# Fitting a minibinder to a Hymenobacter STAS domain

The surface covered by this binder combines β-strands, neighbouring loops and one helix, with hydrophobic side chains lying among polar and charged ones. It belongs to a STAS domain-containing protein from *Hymenobacter*, and the sequence may represent just one domain.

Target: MEVYREILPNSYLLILADDDAPTAEAQLSSALRLASRSGKPSIWVDCSHLHHLPLSSLRVLLRYYRRLRARQVPLVLCHLGDAAHQLLAKLPTASCPPVVPSLLDAERYCQYRHPLAAHHRVAS

The starting design is a helical minibinder of 88 residues: MSEEEFRRRAARIMRRLDRLSRKFPRLGRYARYLIRSLMLSPREPTIRDLEMIRDELLREGDEDARKFAEFIEEALAFVRRLREERER

Predicted complex (target, then binder):
Amino acid sequence: MEVYREILPNSYLLILADDDAPTAEAQLSSALRLASRSGKPSIWVDCSHLHHLPLSSLRVLLRYYRRLRARQVPLVLCHLGDAAHQLLAKLPTASCPPVVPSLLDAERYCQYRHPLAAHHRVAS
Amino acid sequence: MSEEEFRRRAARIMRRLDRLSRKFPRLGRYARYLIRSLMLSPREPTIRDLEMIRDELLREGDEDARKFAEFIEEALAFVRRLREERER
Repeated sequence: MEVYREILPNSYLLILADDDAPTAEAQLSSALRLASRSGKPSIWVDCSHLHHLPLSSLRVLLRYYRRLRARQVPLVLCHLGDAAHQLLAKLPTASCPPVVPSLLDAERYCQYRHPLAAHHRVAS
Repeated sequence: MSEEEFRRRAARIMRRLDRLSRKFPRLGRYARYLIRSLMLSPREPTIRDLEMIRDELLREGDEDARKFAEFIEEALAFVRRLREERER
């Protein structure tokens, strides 16, 4: 599994792609650490290029989800394959990151829940 | 399709996208990422994202949004052909 990144207007996008790299867990952890320090109001993980999400990578995602939730930074999974959906379905709802079918759904989720990041709050 | 021909078609698509998206800064930014990604690797979930942008433009109902949506349909047709060629 390889990890790529794109900077979007209101998010840090991580792109997970198929690869048998032996350092996949370390690459994902490093990418999530950089994303969490980026100052972006949300982090989106695009799984459209994955056929399978390794269990070790899922555990890393869940660990960072808990840390980011404590800081009120949404972490959203996009384009999750059926097998990974089934793995997440076995978790308590509170432990599962939000999963959305598209980038537009990720945007709507983040805008609805946190329409403006706390550091950009402007009085109406 | 030759690599040089593909590059020329991709460049024309990106220039037309830049012109059409000037009135749609949010949806245009997402479409730009998605089309660029699909031209490099036409994957089904990313095709679906681009279809959702087209549908949102059609819901706006004005002429500029319709022209942008029509362009997105043309880009989708091109990307779907690339995907079909790749799967052979």

Nothing here is measured in a laboratory: every structure and outcome is a computed prediction. Each round applies mutations to the binder, working from the best design so far.

## Helix 2 and target Glu107

In round 1, do Arg26 to Lys, Leu34 to Met and Glu56 to Asp give a better binder? No, a poorer one is predicted, with no reliable placement on the target. Arg26 originally forms a salt bridge with target Glu107, while Leu34 rests on target Leu103 and Glu56 grazes target Leu104. Lysine keeps the charge but may fit less well, although any of the three could be responsible.

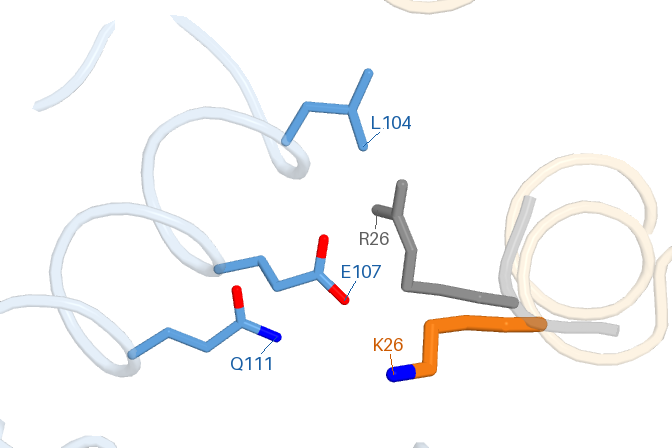
Arg26 to Lys, overlaid on the earlier pose, with the old side chain gray, the new one orange and target Leu104, Glu107 and Gln111 blue. Only one of the repeated predictions is pictured each time, with dashes for its possible hydrogen bonds; the discussion ignores those that don't recur across predictions.

Would you expect round 2's Tyr30 to Asn, Leu34 to Tyr and Arg43 to Lys to help engagement? No, they should hinder it, and the modelled position becomes uncertain. Tyr30 lies against target Leu8, Trp44 and Leu104 and hydrogen-bonds to target Glu107, a span asparagine probably cannot cover. Arg43's contact with target His49 may also change.

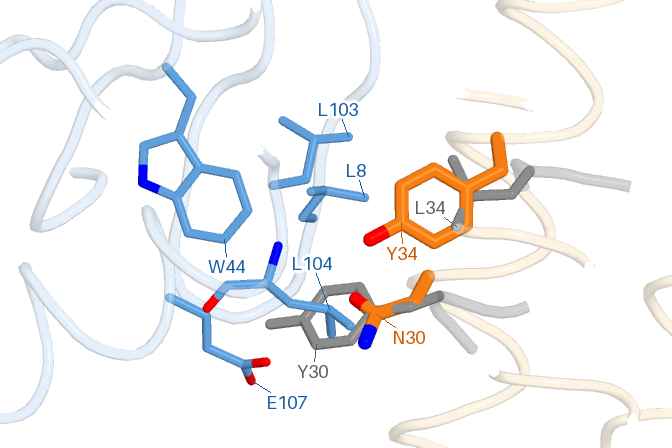
Tyr30 to Asn and Leu34 to Tyr near target Leu8, Trp44 and Leu103.

Do Tyr30 to Arg, Ser37 to Ala and Arg59 to Gln improve the binder in round 3? No, it is predicted to be worse and lacks a convincing pose. Glutamine removes a positive charge near target Arg108, and Ser37 only brushes target His49, so suspicion falls on replacing Tyr30's ring with a charge beside hydrophobic residues.

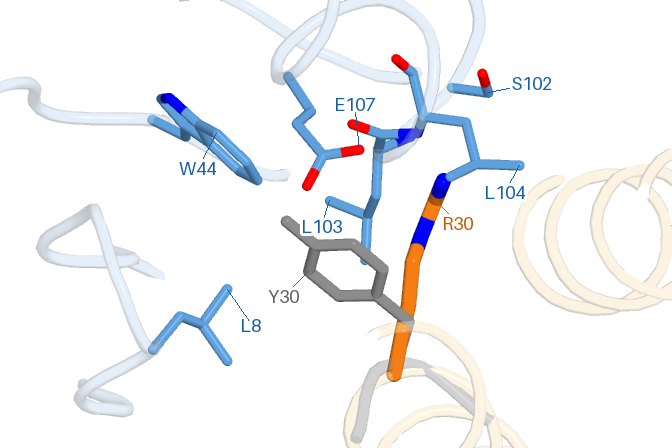
Tyr30 to Arg, overlaid on the earlier pose, near target Trp44, Leu104 and Glu107.

## Helix 3 and target His79

Could round 4's Arg43 to Glu, Asp49 to Arg and Met52 to Glu cost some grip? Yes, the predicted grip loosens, leaving no dependable pose. Asp49 hydrogen-bonds to target His79 and the backbone of target Leu103, an arrangement a long, positive arginine is unlikely to reproduce. Met52, which lies on target Ser102 and Leu104, changes too, so blame is uncertain.

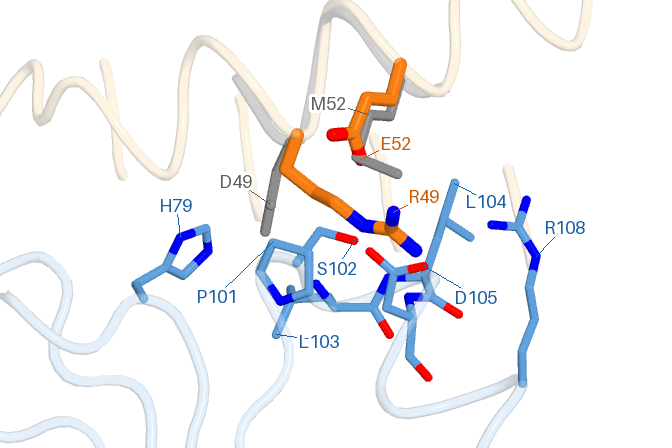
Asp49 to Arg and Met52 to Glu, overlaid on the earlier pose, near target His79, Ser102 and Leu104.

Is round 5's variant, with Asp49 to Glu and Phe68 to Tyr, the better binder? No, it is computed to be poorer, and its placement is unclear. Glutamate keeps Asp49's charge but adds a carbon, which may crowd the site. Phe68 has no regular target contact, though mutating it could affect the fold.

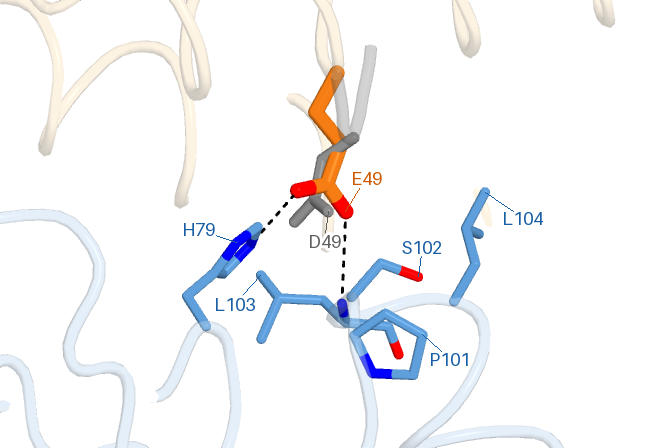
Asp49 to Glu near target His79, Ser102 and Leu103.

## The hydrophobic patch and its edges

Should Arg26 to Lys, Tyr33 to Lys and Leu34 to Val help in round 6? No, they are expected to hinder engagement, and no trustworthy pose emerges. Tyr33 covers target Leu13, Ile15 and Leu103, a greasy surface that probably suits a ring better than a charged lysine.

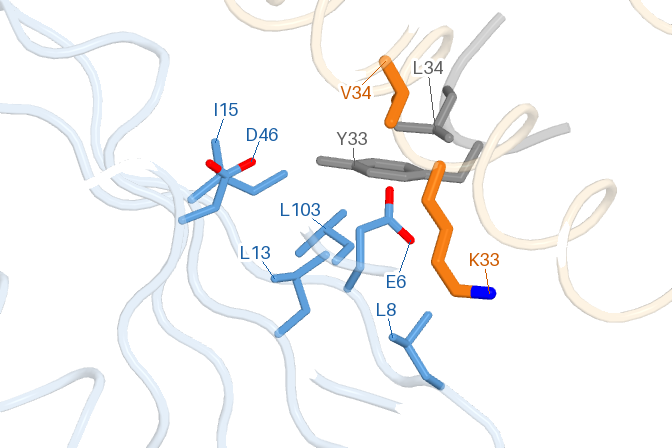
Tyr33 to Lys and Leu34 to Val near target Leu13, Ile15 and Leu103.

Do round 7's Arg26 to Tyr, Leu27 to Phe and Tyr30 to Phe make a better binder? No, the prediction is worse, with an unsettled position. Neither Tyr26 nor Phe30 can repeat its predecessor's bond to target Glu107: one lacks the charge, the other the hydroxyl. Phe27 also adds bulk where leucine just reaches target Leu104.

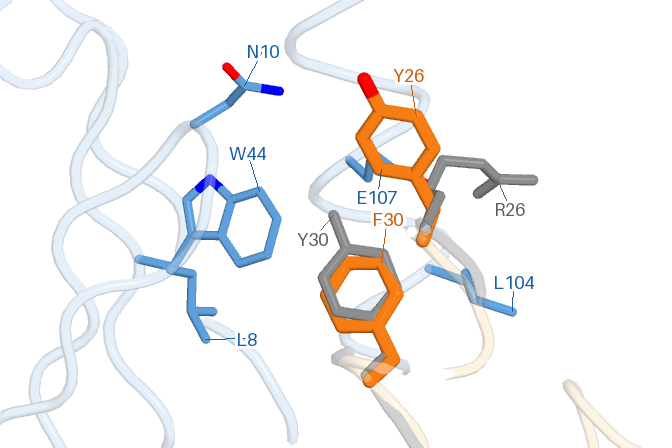
Tyr30 to Phe and Arg26 to Tyr, overlaid on the earlier pose, near target Trp44 and Glu107.

Could Tyr30 to His, Arg43 to Asn and Ile53 to Glu weaken the grip in round 8? Yes, the modelled grip loosens and the pose is doubtful. Tyr30 and Ile53 both press on target Leu104, so a smaller polar ring and a carboxylate plausibly cover it poorly.

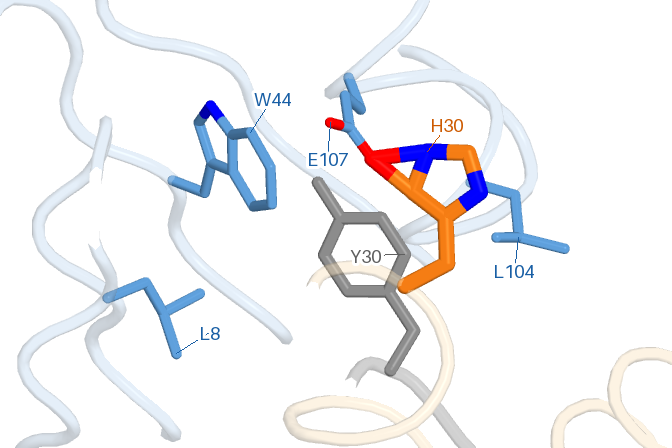
Tyr30 to His near target Leu8, Trp44, Leu104 and Glu107.

Is the binder better with round 9's Arg26 to Glu and Pro45 to Thr? No, it is predicted to be poorer and cannot be placed reliably. Charge reversal may turn attraction to target Glu107 into repulsion, while threonine removes the ring resting on target His79.

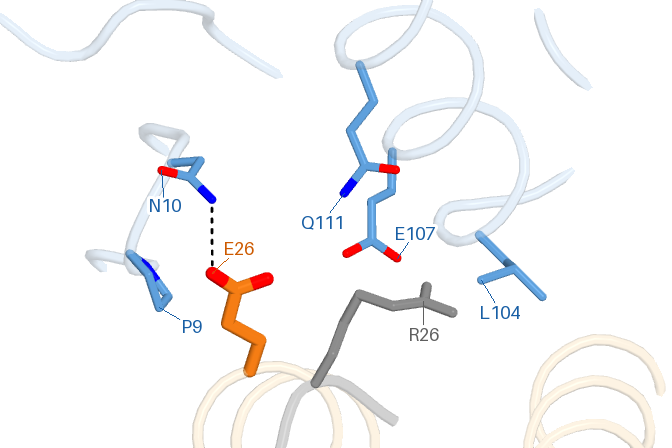
Arg26 to Glu near target Leu104, Glu107 and Gln111.

Would you expect help from Tyr30 to Glu, Ser37 to Gly and Met52 to Leu in round 10? No, engagement should suffer, and the computed pose is ambiguous. Glu30 would bring negative charge toward target Glu107 and its hydrophobic neighbours. Glycine may also destabilize helix 2, whereas leucine preserves Met52's nonpolar character.

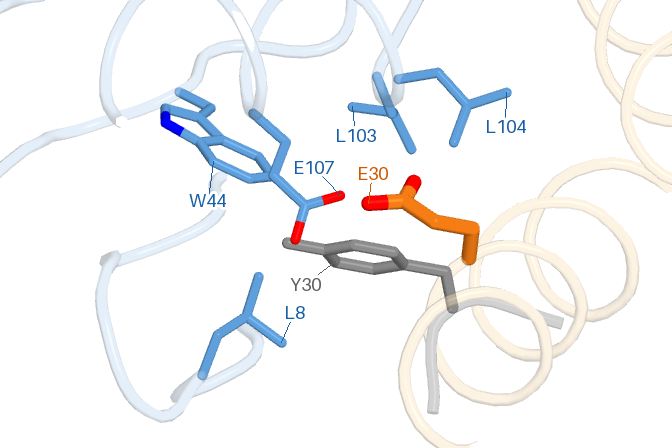
Tyr30 to Glu near target Trp44, Leu104 and Glu107.

## Around target Ser48 and His49

Do Leu34 to Trp, Ser37 to Asp and Pro45 to Lys improve binding in round 11? No, predicted binding is worse, without a credible pose. Tryptophan may be too bulky beside target Leu103, and flexible lysine may be a poor substitute for proline against target His79.

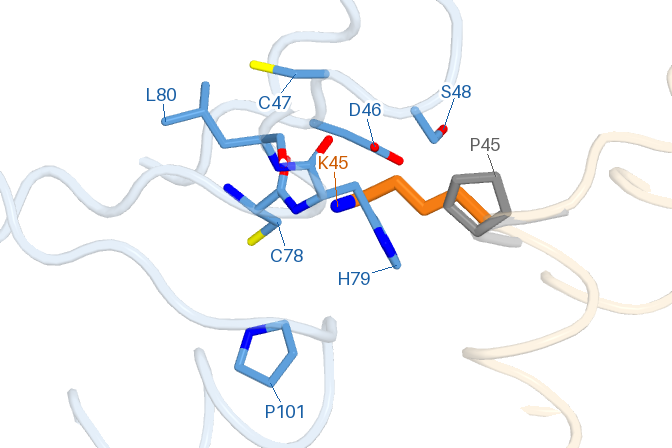
Pro45 to Lys, overlaid on the earlier pose, near target Ser48, His79 and Pro101.

Could round 12's Arg43 to Val, Thr46 to Tyr and Met52 to Glu cost some grip? No, the predicted grip tightens, and this becomes the best design so far. Where Thr46 hydrogen-bonds only to target Ser48, tyrosine also bonds to target Asp46 and His49 and leans on target His79. Glu52 adds a hydrogen bond to target Ser102 and a salt bridge with target Arg108, despite nearby target Asp105. Val43 makes only glancing contact. Credit cannot be divided, but Glu52 evidently need not be harmful, despite round 4.

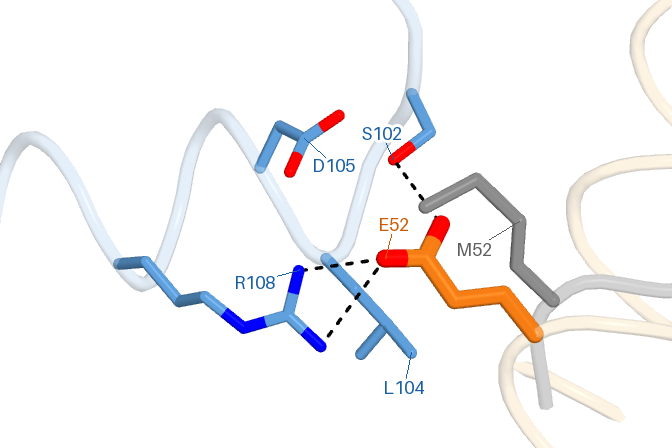
Met52 to Glu near target Ser102, Leu104, Asp105 and Arg108.

Is round 13's variant, with Ala10 to Leu and Leu34 to Ala, better still? Yes, it is predicted to be far better, and both mutations carry forward. Neither new residue steadily touches the target, and Leu34 was by now only skimming target Leu103. Binder Tyr33 gains a hydrogen bond to target Asp46, and binder Asp49 regains one to target Leu103's backbone, while some packing disappears elsewhere. Repacking within the binder may seat it better, though the contacts do not settle this.

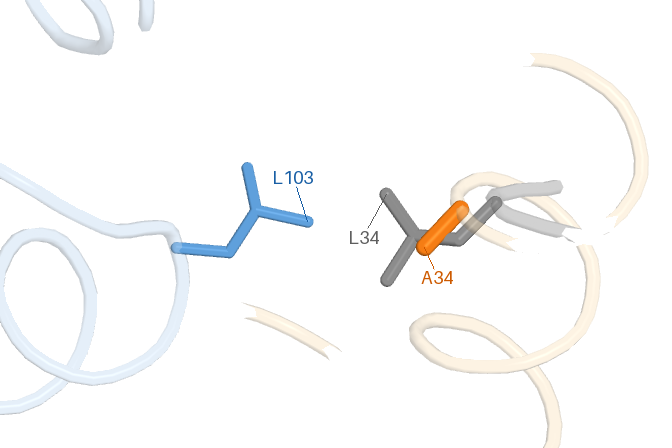
Leu34 to Ala near target Leu103.

Should Met14 to Leu, Tyr46 to Phe and Phe68 to Leu help in round 14? Yes, they are expected to help, giving a new best design so far. Phe46 gives up tyrosine's hydrogen bonds but lies against target Asp46, Ser48, His49 and His79, suggesting that the ring matters more than the hydroxyl. Binder Leu40, Ser41 and Pro42 gain contacts with target Ser48 or His49. Positions 14 and 68 make no lasting target contact but could contribute indirectly.

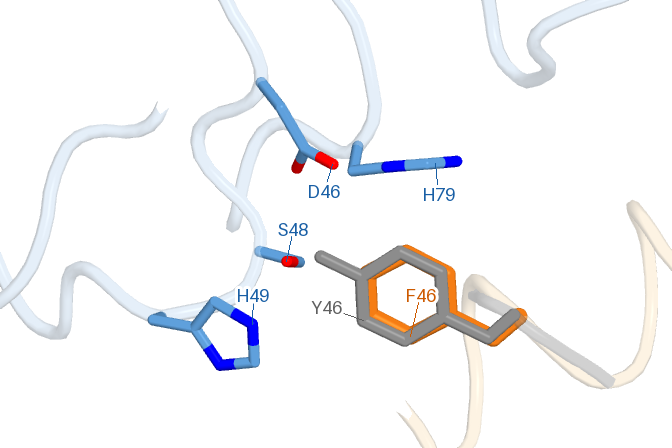
Tyr46 to Phe near target Asp46, Ser48, His49 and His79.

## The binder's loop and the polar rim

Do round 15's Arg26 to Asn, Leu40 to Asn and Pro45 to Gln make a better binder? No, a far worse one is predicted, with no secure pose. They remove the charge paired with target Glu107 and the nonpolar side chains against target His49 and His79, probably weakening several anchors at once.

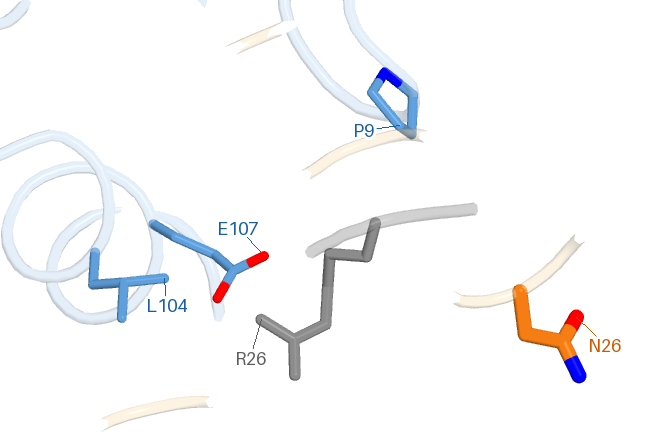
Arg26 to Asn, overlaid on the earlier pose, near target Pro9, Leu104 and Glu107.

Could Ser41 to Gly and Asp49 to Glu cost some grip in round 16? Yes, the predicted grip loosens greatly. Glu49 keeps aspartate's contacts, but position 41 loses its backbone hydrogen bond to target His49, and binder Tyr33, Pro42 and Phe46 each lose some packing. A floppier loop or the longer acid could be shifting the fit.

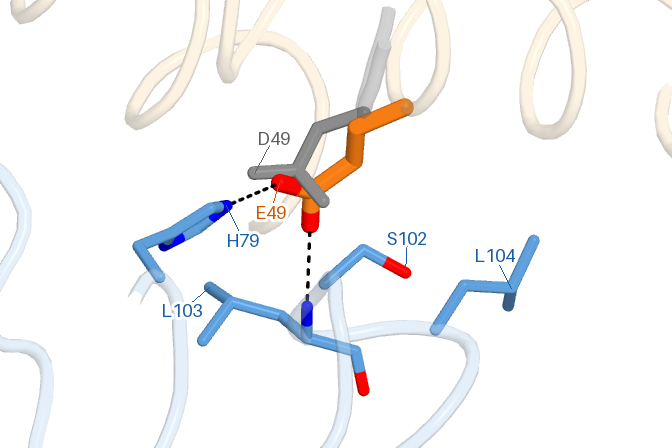
Asp49 to Glu near target His79, Ser102, Leu103 and Leu104.

Is the binder better with round 17's Arg29 to Gln and Glu52 to Met? No, it is computed to be poorer. Gln29 trades a salt bridge with target Glu6 for a hydrogen bond to target Ile7's backbone. Met52 trades a hydrogen bond with target Ser102 for packing on target Leu104. The binder's loop also loses contact with target His49, so the gains seem not to repay the losses.

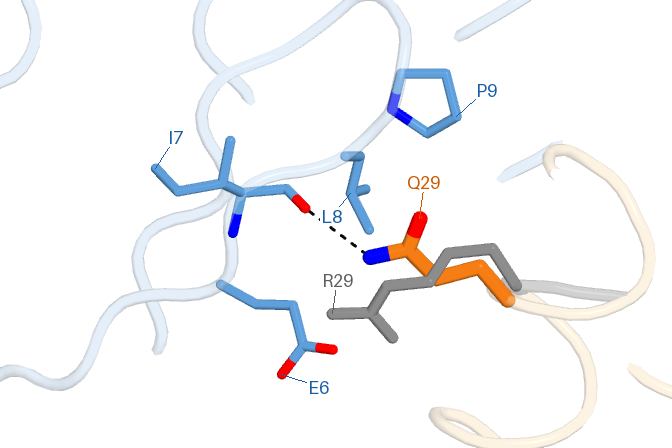
Arg29 to Gln near target Glu6, Ile7, Leu8 and Pro9.

## What this surface asks of a binder

The overall best design comes from round 14 and is predicted to be far better than the start, with a confidently modelled interface. It carries Ala10 to Leu, Met14 to Leu, Leu34 to Ala, Arg43 to Val, Thr46 to Phe, Met52 to Glu and Phe68 to Leu.

Its sequence: MSEEEFRRRLARILRRLDRLSRKFPRLGRYARYAIRSLMLSPVEPFIRDLEEIRDELLREGDEDARKLAEFIEEALAFVRRLREERER

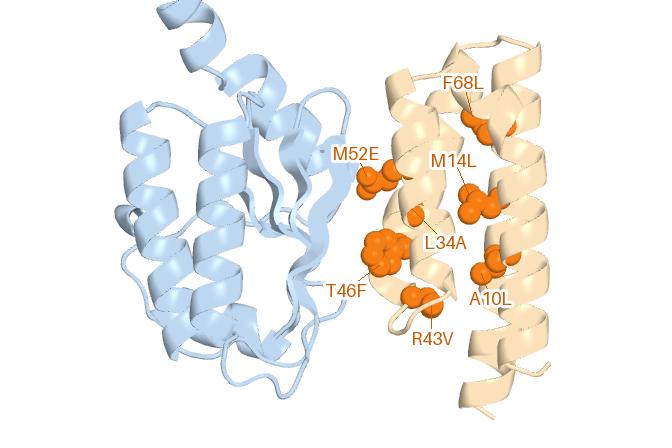
The final complex, with the target pale blue, the binder pale orange and side chains that differ from the start as orange spheres.

Because mutations always come in groups, preferences at single positions are inferences. The predictions favor tyrosines at binder positions 30 and 33, covering the hydrophobic patch and hydrogen-bonding to target Glu107 and Asp46, with Ile53 against target Leu104. They favor an aromatic ring at 46 and proline at 45 beside target His79, with Leu40 and Ser41 meeting target His49.

Around the rim, they favor arginines at 26 and 29 facing target Glu107 and Glu6, a short aspartate at 49, and glutamate at 52 bonding to target Ser102. Position 34 can be small. They weigh against placing charges on the hydrophobic patch, replacing Tyr30, Arg26 or Pro45, and lengthening Asp49.